# Covering a greasy groove with charged edges: a minibinder for FliS

FliS poses a mixed chemical problem. The patch targeted here has a greasy middle, built from side chains such as isoleucine, leucine, valine and tryptophan, and it is fringed by acids and bases of both signs. A binder has to cover the grease without leaving its own charges facing the wrong partners. FliS is the chaperone that holds flagellin, the flagellar filament protein, until it is exported.

The binder is a 77-residue minibinder that meets this patch with two helices and the loop after the first. Everything below, structures and outcomes alike, comes from a structure prediction model; no assay has measured any of it.

Target, FliS: MNPRLSDTQSRAQRAYQESRIRGADPQELLAILYEGLLQSVRDGQHALREQRWEDAQLALSKARRIVTYLSNSLREEGGEITKQLRPLYAFCFENIGRASLEQAPGLLDGVIKVVGELSGAWAAIARDGQPSPAHAPDTHSP

Starting binder, the first template: MSRQERIFRIFLAYLKILEVYLKYSSKNFDEKDLAEIKKRYIRFIKENFPVSEELLSIMESAIDDVLEKFLRERRRR

Predicted structure:
């Protein structure tokens, strides 16, 4: 278990436990992860533009760990939504890595757009009381 | 807000996910691919929403608009 990824994961786990008490649930966990991802990508992009390479590496490494967590939380039972999200998370993972390796903040523009628009979609779905069909915070492993 | 209106707002959010997928998945979609995507998306709608035939027809039109916009933008840029 990676302790640095655990800051966002720990907040998500606490939100999940609290939501079970209040009845607000996996949608809130997903929103927290998307907010953390978006902030990490923006922080990394800002650091790259200012040539703060170590800060950029730290932020973008965190962003990739969040993307990995989201991708690993995908369920095949989510059907079409899972099929759409998997390559979107792959796109984010690849371009975050390339932006870091190539010191190319422009590659993060698309990542910020994808994460921002998906975050907005999940917020709208959550407002109408529907959980994500594609994600589970605790994916059952065999 | 009526139940059908709530379902349609949820659908529009999922339609946004489709729009993002088409734009950023890095796949070359030909017309056969888009037809396949539409079929699967309609099945997703039917499996997840208690939709009337009238609402489904509106949703199908909205999917077609997204696919046509994608093709138009791809050619222009």
């Amino acid at each position: 278990m990676n302790p640095r990824l655990s800051d966002t994961q720990s907040r998500a786990q606490r939100a999940y436990q609290e939501s079970r008490i209040r009845g607000a649930d996996p949608q809130e966990l997903l929103a927290i992860l998307y907010e953390g991802l978006l902030q990490s990508v923006r922080d990394g992009q800002h650091a790259l533009r200012e040539q703060r390479w170590e800060d950029a590496q730290l932020a973008l490494s965190k962003a990739r760990r969040i993307v990995t967590y989201l991708s690993n939380s995908l369920r095949e039972e989510g059907g079409e939504i899972t099929k759409q999200l998997r390559p979107l998370y792959a796109f984010c993972f690849e371009n975050i890595g390339r932006a870091s390796l190539e010191q190319a903040p422009g590659l993060l523009d698309g990542v910020i757009k994808v994460v921002g628009e998906l975050s907005g979609a999940w917020a709208a779905i959550a407002r109408d009381g529907q959980p994500s069909p594609a994600h589970a915070p605790d994916t059952h492993s065999p | 807000m009526s139940r059908q209106e709530r379902i349609f707002r949820i659908f529009l959010a999922y339609l946004k996910i489709l729009e993002v997928y088409l734009k950023y998945s890095s796949k070359n979609f030909d017309e056969k691919d888009l037809a396949e995507i539409k079929k699967r998306y309609i099945r997703f709608i039917k499996e997840n929403f208690p939709v009337s035939e009238e609402l489904l027809s509106i949703m199908e039109s909205a999917i077609d608009d997204v696919l046509e916009k994608f093709l138009r933008e791809r050619r222009r840029r």

Each mutant below is compared with the template, meaning the best design so far. Target residues are always marked as belonging to FliS; all others are the binder's.

## The charged rim: R9 and R40

Problem: R9, on helix 1, sits uncomfortably near FliS's R127, which has the same charge. R40, on helix 2, forms a salt bridge with FliS's E80, though FliS's K83 is close by. Do R9->G and R40->L together disrupt the binder's predicted association with the target?

Solution: Yes, association is predicted to be badly disrupted. The model no longer settles on a placement for this mutant, so there are no new contacts to read. One likely factor is that leucine cannot replace R40's salt bridge to an acid, but R9->G came along and may share the blame. The template stays as it was.

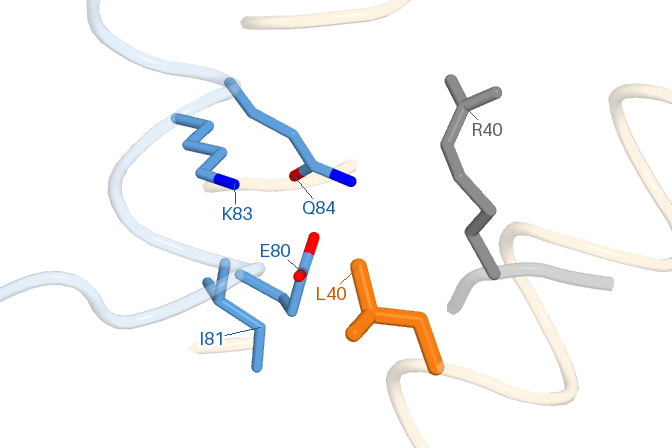
R40->L beside FliS residues E80, I81, K83 and Q84, with the old side chain in gray, the new one in orange and the target in blue. These views use one predicted model apiece and draw its polar contacts as dashes; only those that persist from model to model count as bonds in the text.

Problem: R40 is swapped again, this time for an aromatic residue, R40->Y. The partner swap is F49->Y, in the loop after helix 2, where F49 only grazes FliS's Q130. I hope you don't mind my asking, but do these swaps reduce how well the binder is predicted to hold onto the target?

Solution: Yes, the predicted hold is reduced, though less drastically than in the first mutant. Y40 still rests against FliS's E80, but the salt bridge is gone, which probably costs something. Y49 grazes Q130 just as F49 did. Nearby, Y41 loses FliS's Q84, while K16 and V20 pick up FliS's A121 and L118. The template is unchanged.

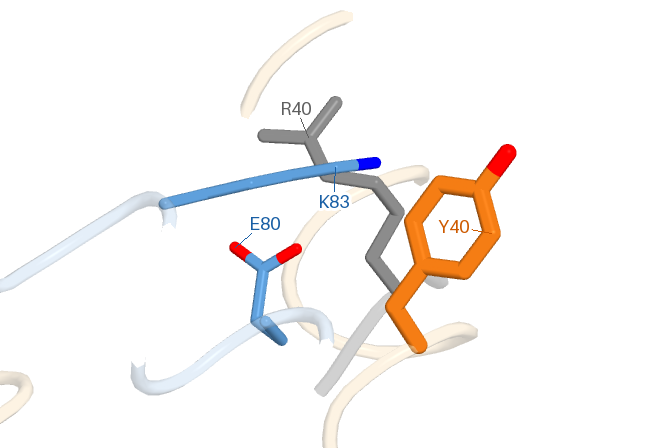
R40->Y beside FliS residues E80 and K83.

## The inner face of helix 1: Y14, Y21, K16 and I10

Problem: Y14 lies against FliS's I81, I125 and P133, and Y21 covers FliS's Q84 and P87. Before I put Y14->F and Y21->R on the order sheet, tell me: are they predicted to hurt binding to the target?

Solution: Yes, predicted binding suffers greatly. Yet F14 keeps all three of its neighbors, and R21 gains a hydrogen bond to Q84 while still touching P87. The visible loss is elsewhere, where Y24 lets go of FliS's F91. The contacts don't account for so large a drop. Y14's missing hydroxyl and Y21's missing ring are both suspects. The template carries on.

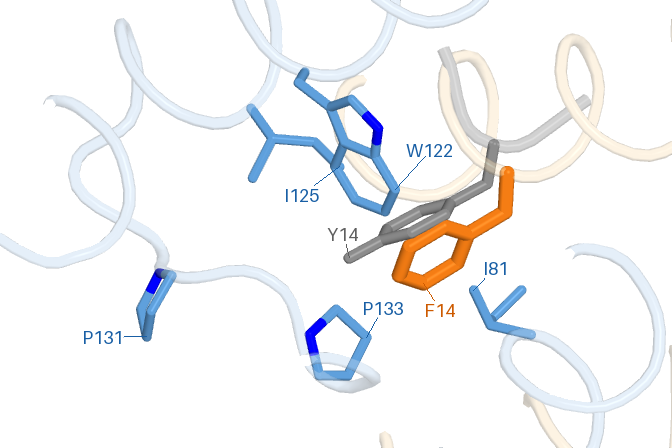
Y14->F beside FliS residues I81, W122, I125, P131 and P133.

Problem: L12, on helix 1, has no steady contact with FliS, and K16, one turn further along, only just reaches FliS's E117. Do L12->K and K16->V disrupt the binder's predicted association with the target?

Solution: No, association is predicted to be promoted. V16 now rests against both E117 and A121 of FliS, while K12 still touches nothing there. Y24 also gains FliS's G110. A small greasy side chain plausibly suits A121 better than a charged one, though the two swaps came together and can't be credited separately. Both K12 and V16 are carried into the new template.

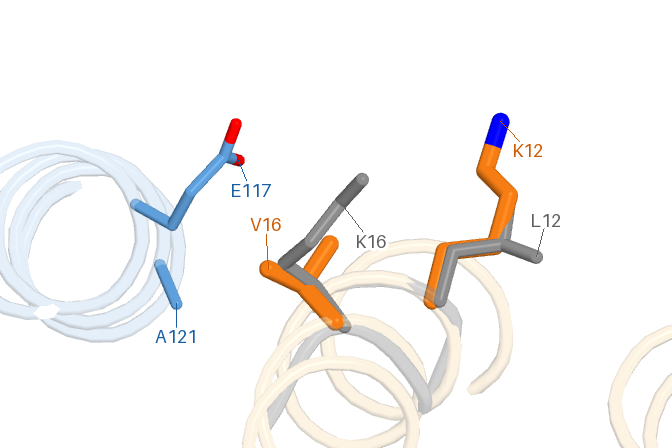
K16->V and L12->K beside FliS residues E117 and A121.

Problem: In this template I10 touches FliS's D128 and Q130, and Y14 now reaches FliS's W122 as well as I81, I125 and P133. I hope you don't mind my asking, but do I10->V and Y14->F reduce how well the binder is predicted to hold onto the target?

Solution: Yes, the predicted hold is severely reduced, and the model finds no placement it trusts. Both swaps are small: I10 loses a little greasy bulk, and Y14 loses only its hydroxyl. Since Y14->F has now appeared in two failing mutants, that hydroxyl may matter, but neither mutant tests it alone. The template stands.

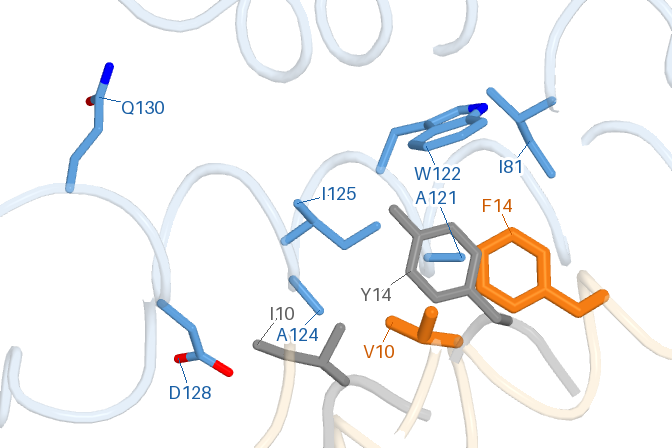
Y14->F and I10->V beside FliS residues I81, A121, W122, A124, I125, D128 and Q130.

## The tight spot and the loop: A13, Y21 and S25

Problem: A13, on helix 1, fits against FliS's A121 and I125. F49 still does little more than graze Q130. Before I put A13->P and F49->I on the order sheet, tell me: are they predicted to hurt binding to the target?

Solution: Yes, predicted binding suffers. P13 actually touches more of FliS, adding A124 to A121 and I125, while I49 loses its faint contact and R6 comes away from FliS's D128. Proline fits poorly in the middle of a helix, which may outweigh the extra contact. The template is kept.

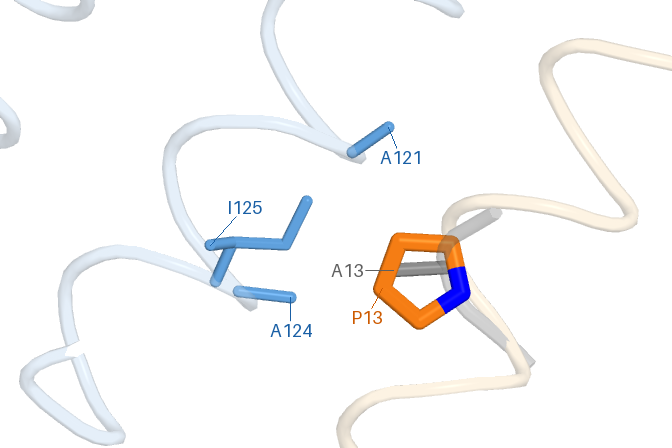
A13->P beside FliS residues A121, A124 and I125.

Problem: Y21 covers FliS's Q84 and P87 near the end of helix 1, and S25, at the start of the loop, also touches P87. Do Y21->F and S25->T disrupt the binder's predicted association with the target?

Solution: No, association is predicted to be unaffected. F21 and T25 keep the old contacts, and each adds FliS's L88. With the ring still in place, Y21's hydroxyl seems dispensable here, unless the two swaps happen to offset each other. With no gain to bank, the template keeps Y21 and S25.

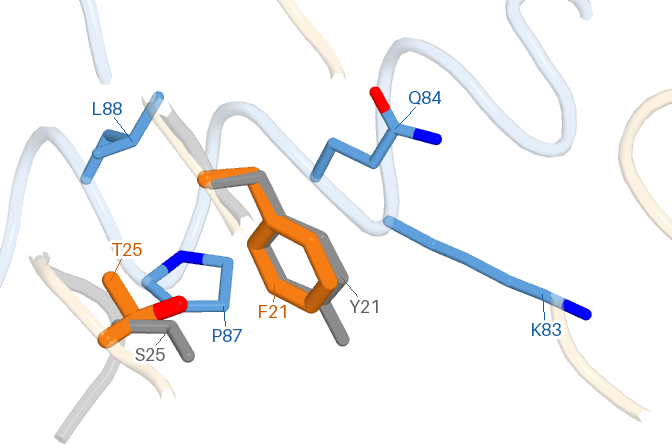
Y21->F and S25->T beside FliS residues K83, Q84, P87 and L88.

## The aromatic row and its neighbors

Problem: Y24, the last large aromatic on helix 1, sits among FliS's F91, G110, K113 and V114. I10 is at the helix's other end, against D128 and Q130. I hope you don't mind my asking, but do I10->M and Y24->I reduce how well the binder is predicted to hold onto the target?

Solution: Yes, the predicted hold is greatly reduced, with no dependable placement left to inspect. Isoleucine gives up both the ring and the hydroxyl that Y24 offers this pocket, a likely cost, but I10->M may contribute too. The template is unchanged.

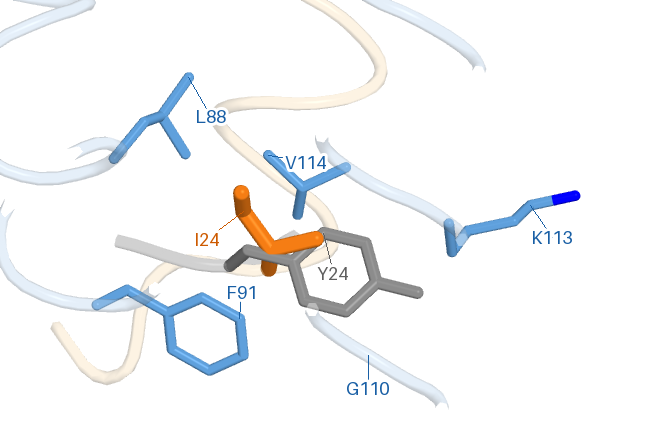
Y24->I, laid onto the earlier design's pose, beside FliS residues L88, F91, G110, K113 and V114.

Problem: A13 is swapped for something bigger, A13->L, where it meets A121 and I125. On helix 2, Y41 touches FliS's E80, I81 and Q84, and becomes a lysine, Y41->K. Before I put these on the order sheet, tell me: are they predicted to hurt binding to the target?

Solution: Yes, predicted binding suffers heavily, and the model can't place the mutant with any assurance. Leucine may simply be too bulky where alanine sat close to FliS, but Y41->K changes helix 2 at the same time, so the cause stays open. The template holds.

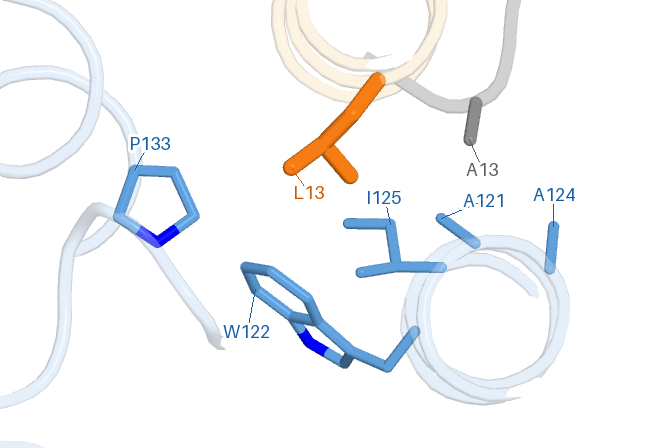
A13->L beside FliS residues A121, W122, A124, I125 and P133.

Problem: S25 is a small loop residue against FliS's P87. Here it becomes the largest side chain of all, S25->W, alongside F49->Y at the edge near Q130. Do these swaps disrupt the binder's predicted association with the target?

Solution: Yes, association is predicted to be strongly disrupted, and no reliable contacts remain to describe. Threonine was tolerated at position 25, so the sheer size of tryptophan is a reasonable suspect, with F49->Y as a possible accomplice. The template remains.

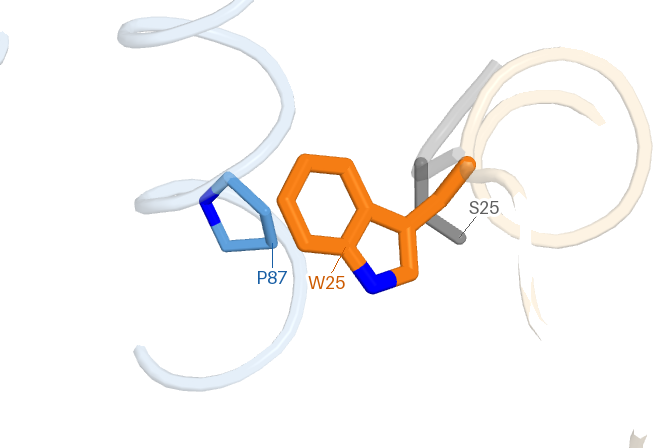
S25->W beside FliS residue P87.

Problem: Y14 returns, now losing its ring altogether in Y14->I, where it faces I81, W122, I125 and P133. F49->M accompanies it. I hope you don't mind my asking, but do these swaps reduce how well the binder is predicted to hold onto the target?

Solution: Yes, the predicted hold is drastically reduced, and the model offers no pose worth reading. Isoleucine is greasy, but it lacks tyrosine's flat ring and hydroxyl, which this spot may need. F49->M can't be ruled out as a contributor. The template stays.

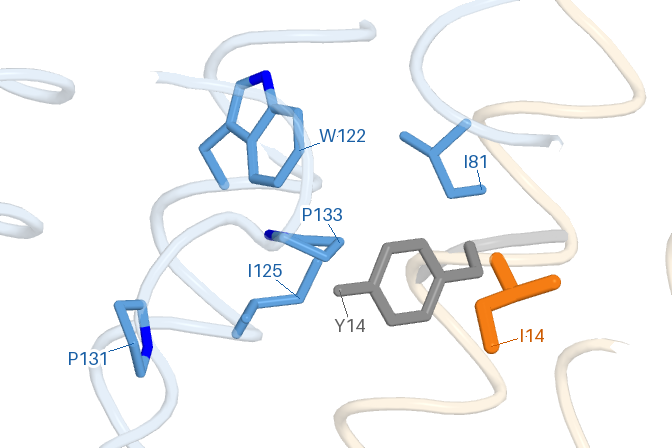
Y14->I, laid onto the earlier design's pose, beside FliS residues I81, W122, I125, P131 and P133.

## Helix 2 against E80 and I81

Problem: R40 holds its salt bridge with E80, and its neighbor Y41 touches E80, I81 and Q84. Both swaps are conservative: R40->K and Y41->F. Before I put them on the order sheet, tell me: are they predicted to hurt binding to the target?

Solution: Yes, predicted binding suffers badly, and the binder's placement becomes uncertain. Lysine keeps the positive charge, so lost charge can't be the explanation here. Y41's missing hydroxyl might be, but with no contacts to compare, the cause is unclear. The template is untouched.

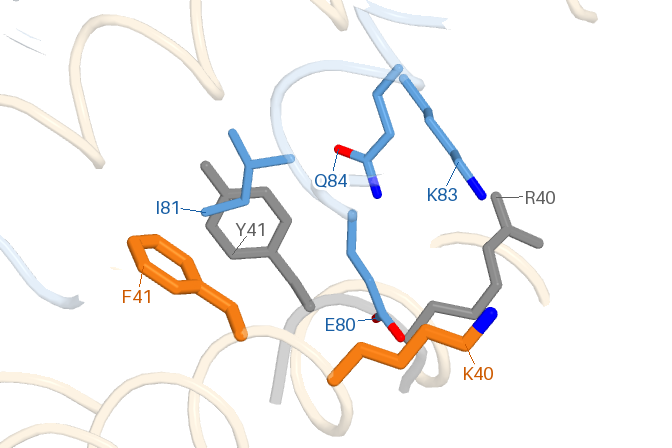
R40->K and Y41->F beside FliS residues E80, I81, K83 and Q84.

Problem: F44, further along helix 2, presses on FliS's I81 and P133. Do F44->H and F49->Y disrupt the binder's predicted association with the target?

Solution: Yes, association is predicted to be sharply disrupted. H44 still touches I81 but loses P133, and Y49 no longer has a steady contact. Histidine is more polar than phenylalanine, so it probably suits this greasy corner less well, though F49->Y came with it. The template carries on.

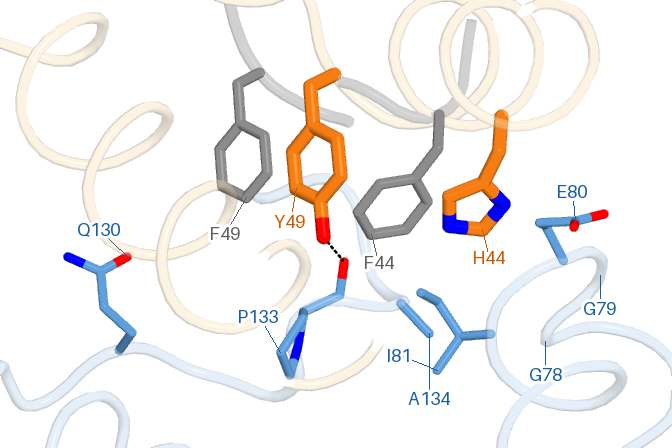
F44->H and F49->Y beside FliS residues G78, G79, E80, I81, Q130, P133 and A134.

Problem: F44 is tried as a greasy residue without a ring, F44->L, while Y21, over Q84 and P87, shrinks to a threonine, Y21->T. I hope you don't mind my asking, but do these swaps reduce how well the binder is predicted to hold onto the target?

Solution: Yes, the predicted hold is heavily reduced, and the model commits to no single arrangement. Two aromatic rings vanish at once, a plausible cause, but the mutant can't say which one matters more. The template is kept.

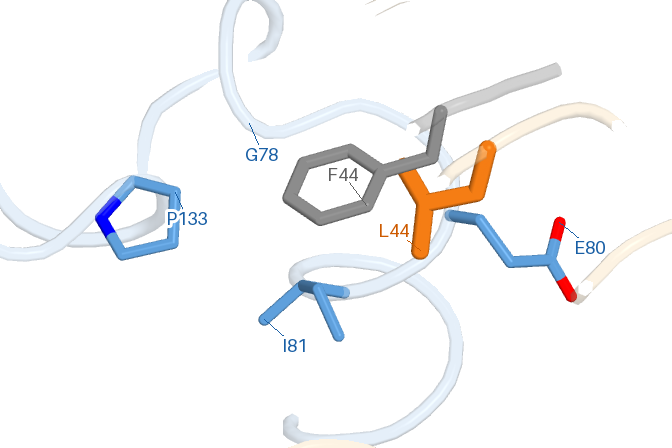
F44->L beside FliS residues G78, E80, I81 and P133.

## Along the length of helix 1

Problem: R6, near the start of helix 1, touches D128, and Y24, near its end, sits among F91, G110, K113 and V114. Before I put R6->K and Y24->F on the order sheet, tell me: are they predicted to hurt binding to the target?

Solution: Yes, predicted binding suffers greatly, and the binder moves. F24 ends up against FliS's R65, I66 and Y69, K6 has no steady partner, and S25 leaves P87. Y24's hydroxyl may help hold the original position, but R6->K could equally have loosened it. The template stays put.

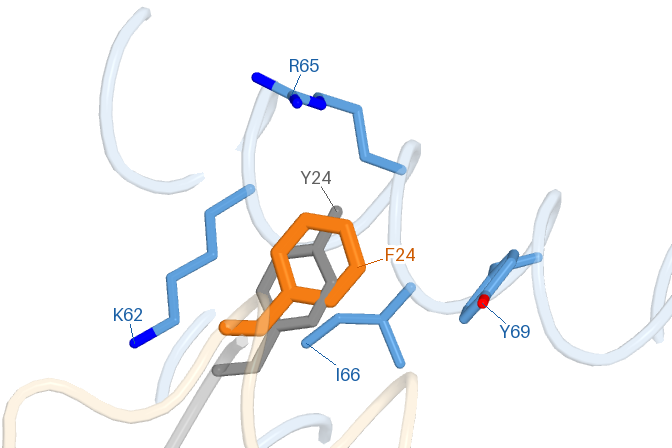
Y24->F beside FliS residues K62, R65, I66 and Y69, with the old binder laid onto the new pose.

Problem: Y14 is swapped for a still smaller residue, Y14->V, against I81, W122, I125 and P133. L18, one turn on, lightly brushes Q84 and becomes L18->V. Do these swaps disrupt the binder's predicted association with the target?

Solution: Yes, association is predicted to be severely disrupted, with no trustworthy placement. Valine leaves much of Y14's space unfilled, which is the likelier problem given how little L18 touches, though the pair was not separated. The template remains.

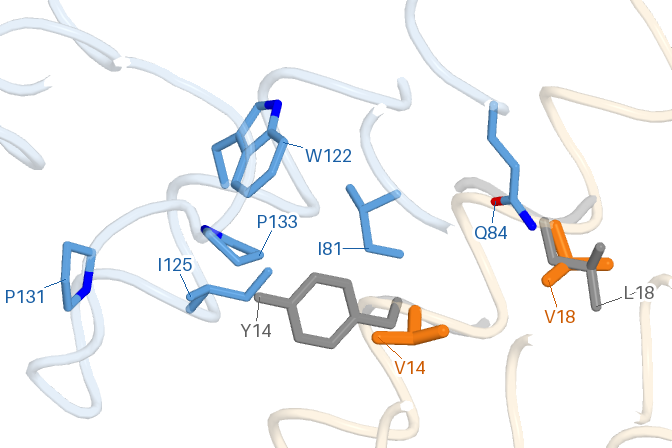
Y14->V and L18->V, laid onto the earlier design's pose, beside FliS residues I81, Q84, W122, I125, P131 and P133.

Problem: In the current template R9 forms a salt bridge with D128, and V16 rests on E117 and A121. I hope you don't mind my asking, but do R9->Y and V16->I reduce how well the binder is predicted to hold onto the target?

Solution: Yes, the predicted hold is drastically reduced, and the model cannot settle the pose. Tyrosine has no positive charge to offer D128, a likely loss, although the extra bulk of V16->I may also play a part. The template holds.

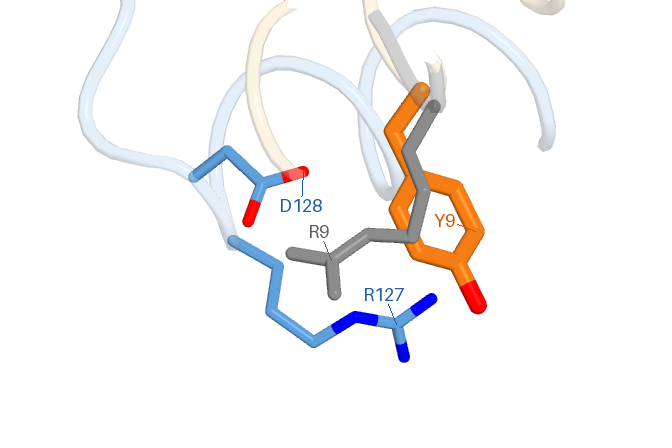
R9->Y, laid onto the earlier design's pose, beside FliS residues R127 and D128.

Problem: V20, mid-helix, covers FliS's L88, V114 and E117. Y41, on helix 2, touches E80, I81 and Q84. Before I put V20->L and Y41->Q on the order sheet, tell me: are they predicted to hurt binding to the target?

Solution: No, they are actually predicted to help. L20 keeps its old neighbors and adds FliS's L118, as a longer greasy side chain plausibly would. Q41 trades its broad contact for a hydrogen bond to Q84, and R9 now lies against D128. There are losses too: I10 leaves Q130, Y14 leaves P133 and V16 leaves A121. The credit can't be divided, and both swaps join the template.

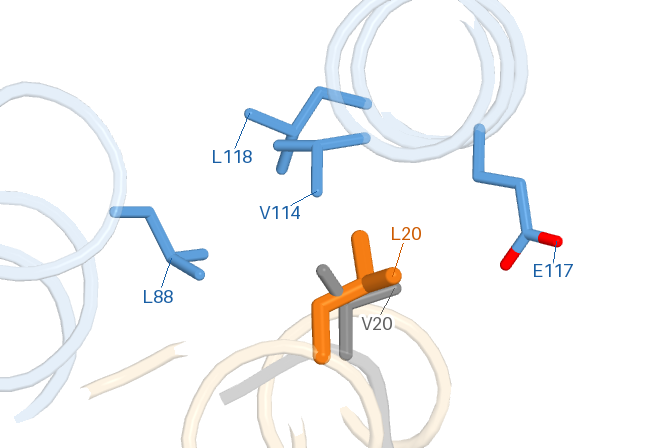
V20->L beside FliS residues L88, V114, E117 and L118.

## The finished complex

That last mutant is the overall best. It carries four swaps from the start, L12->K, K16->V, V20->L and Y41->Q, and is predicted to bind far better than the starting design.

Final binder: MSRQERIFRIFKAYLVILELYLKYSSKNFDEKDLAEIKKRQIRFIKENFPVSEELLSIMESAIDDVLEKFLRERRRR

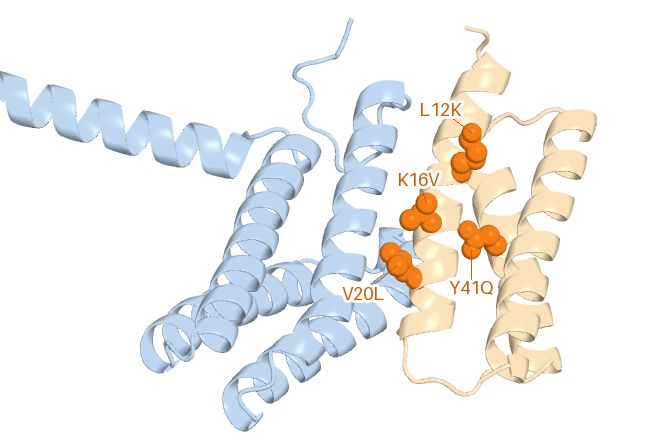
The whole final complex, with FliS in pale blue, the binder in pale orange and the side chains that differ from the start as orange spheres.

## What this target wants from a binder

The predictions favor a helix 1 that lays a greasy, aromatic face along FliS. Y14 is best left as tyrosine: phenylalanine, isoleucine and valine all appear only in badly failing mutants, though always with a second swap. Y24 shows the same pattern with isoleucine and phenylalanine. Y21 is more forgiving, since phenylalanine is tolerated, but arginine and threonine both sit in failing pairs. Position 20 favors leucine, which reaches L88, V114 and L118, and position 16 favors valine over lysine. I10 is best kept, as valine and methionine both came with large losses.

Small residues have their place. A13 is best left as alanine, since proline and leucine both appear in weaker mutants. S25 accepts threonine, but tryptophan looks risky.

At the rim, the predictions favor arginine at position 9, facing D128, and at position 40, facing E80. Even lysine at 40 failed, though alongside Y41->F. Position 41 does well as glutamine, which bonds to Q84, while lysine and phenylalanine there appear only in failing pairs. F44 should stay a phenylalanine against I81, because neither a more polar ring nor a ringless greasy residue fared well.

What to avoid, then, is trimming the key aromatics, crowding the tight spots and dropping the arginines that face acids. Most of these lessons come from paired swaps, so single-swap mutants would be the natural way to test them.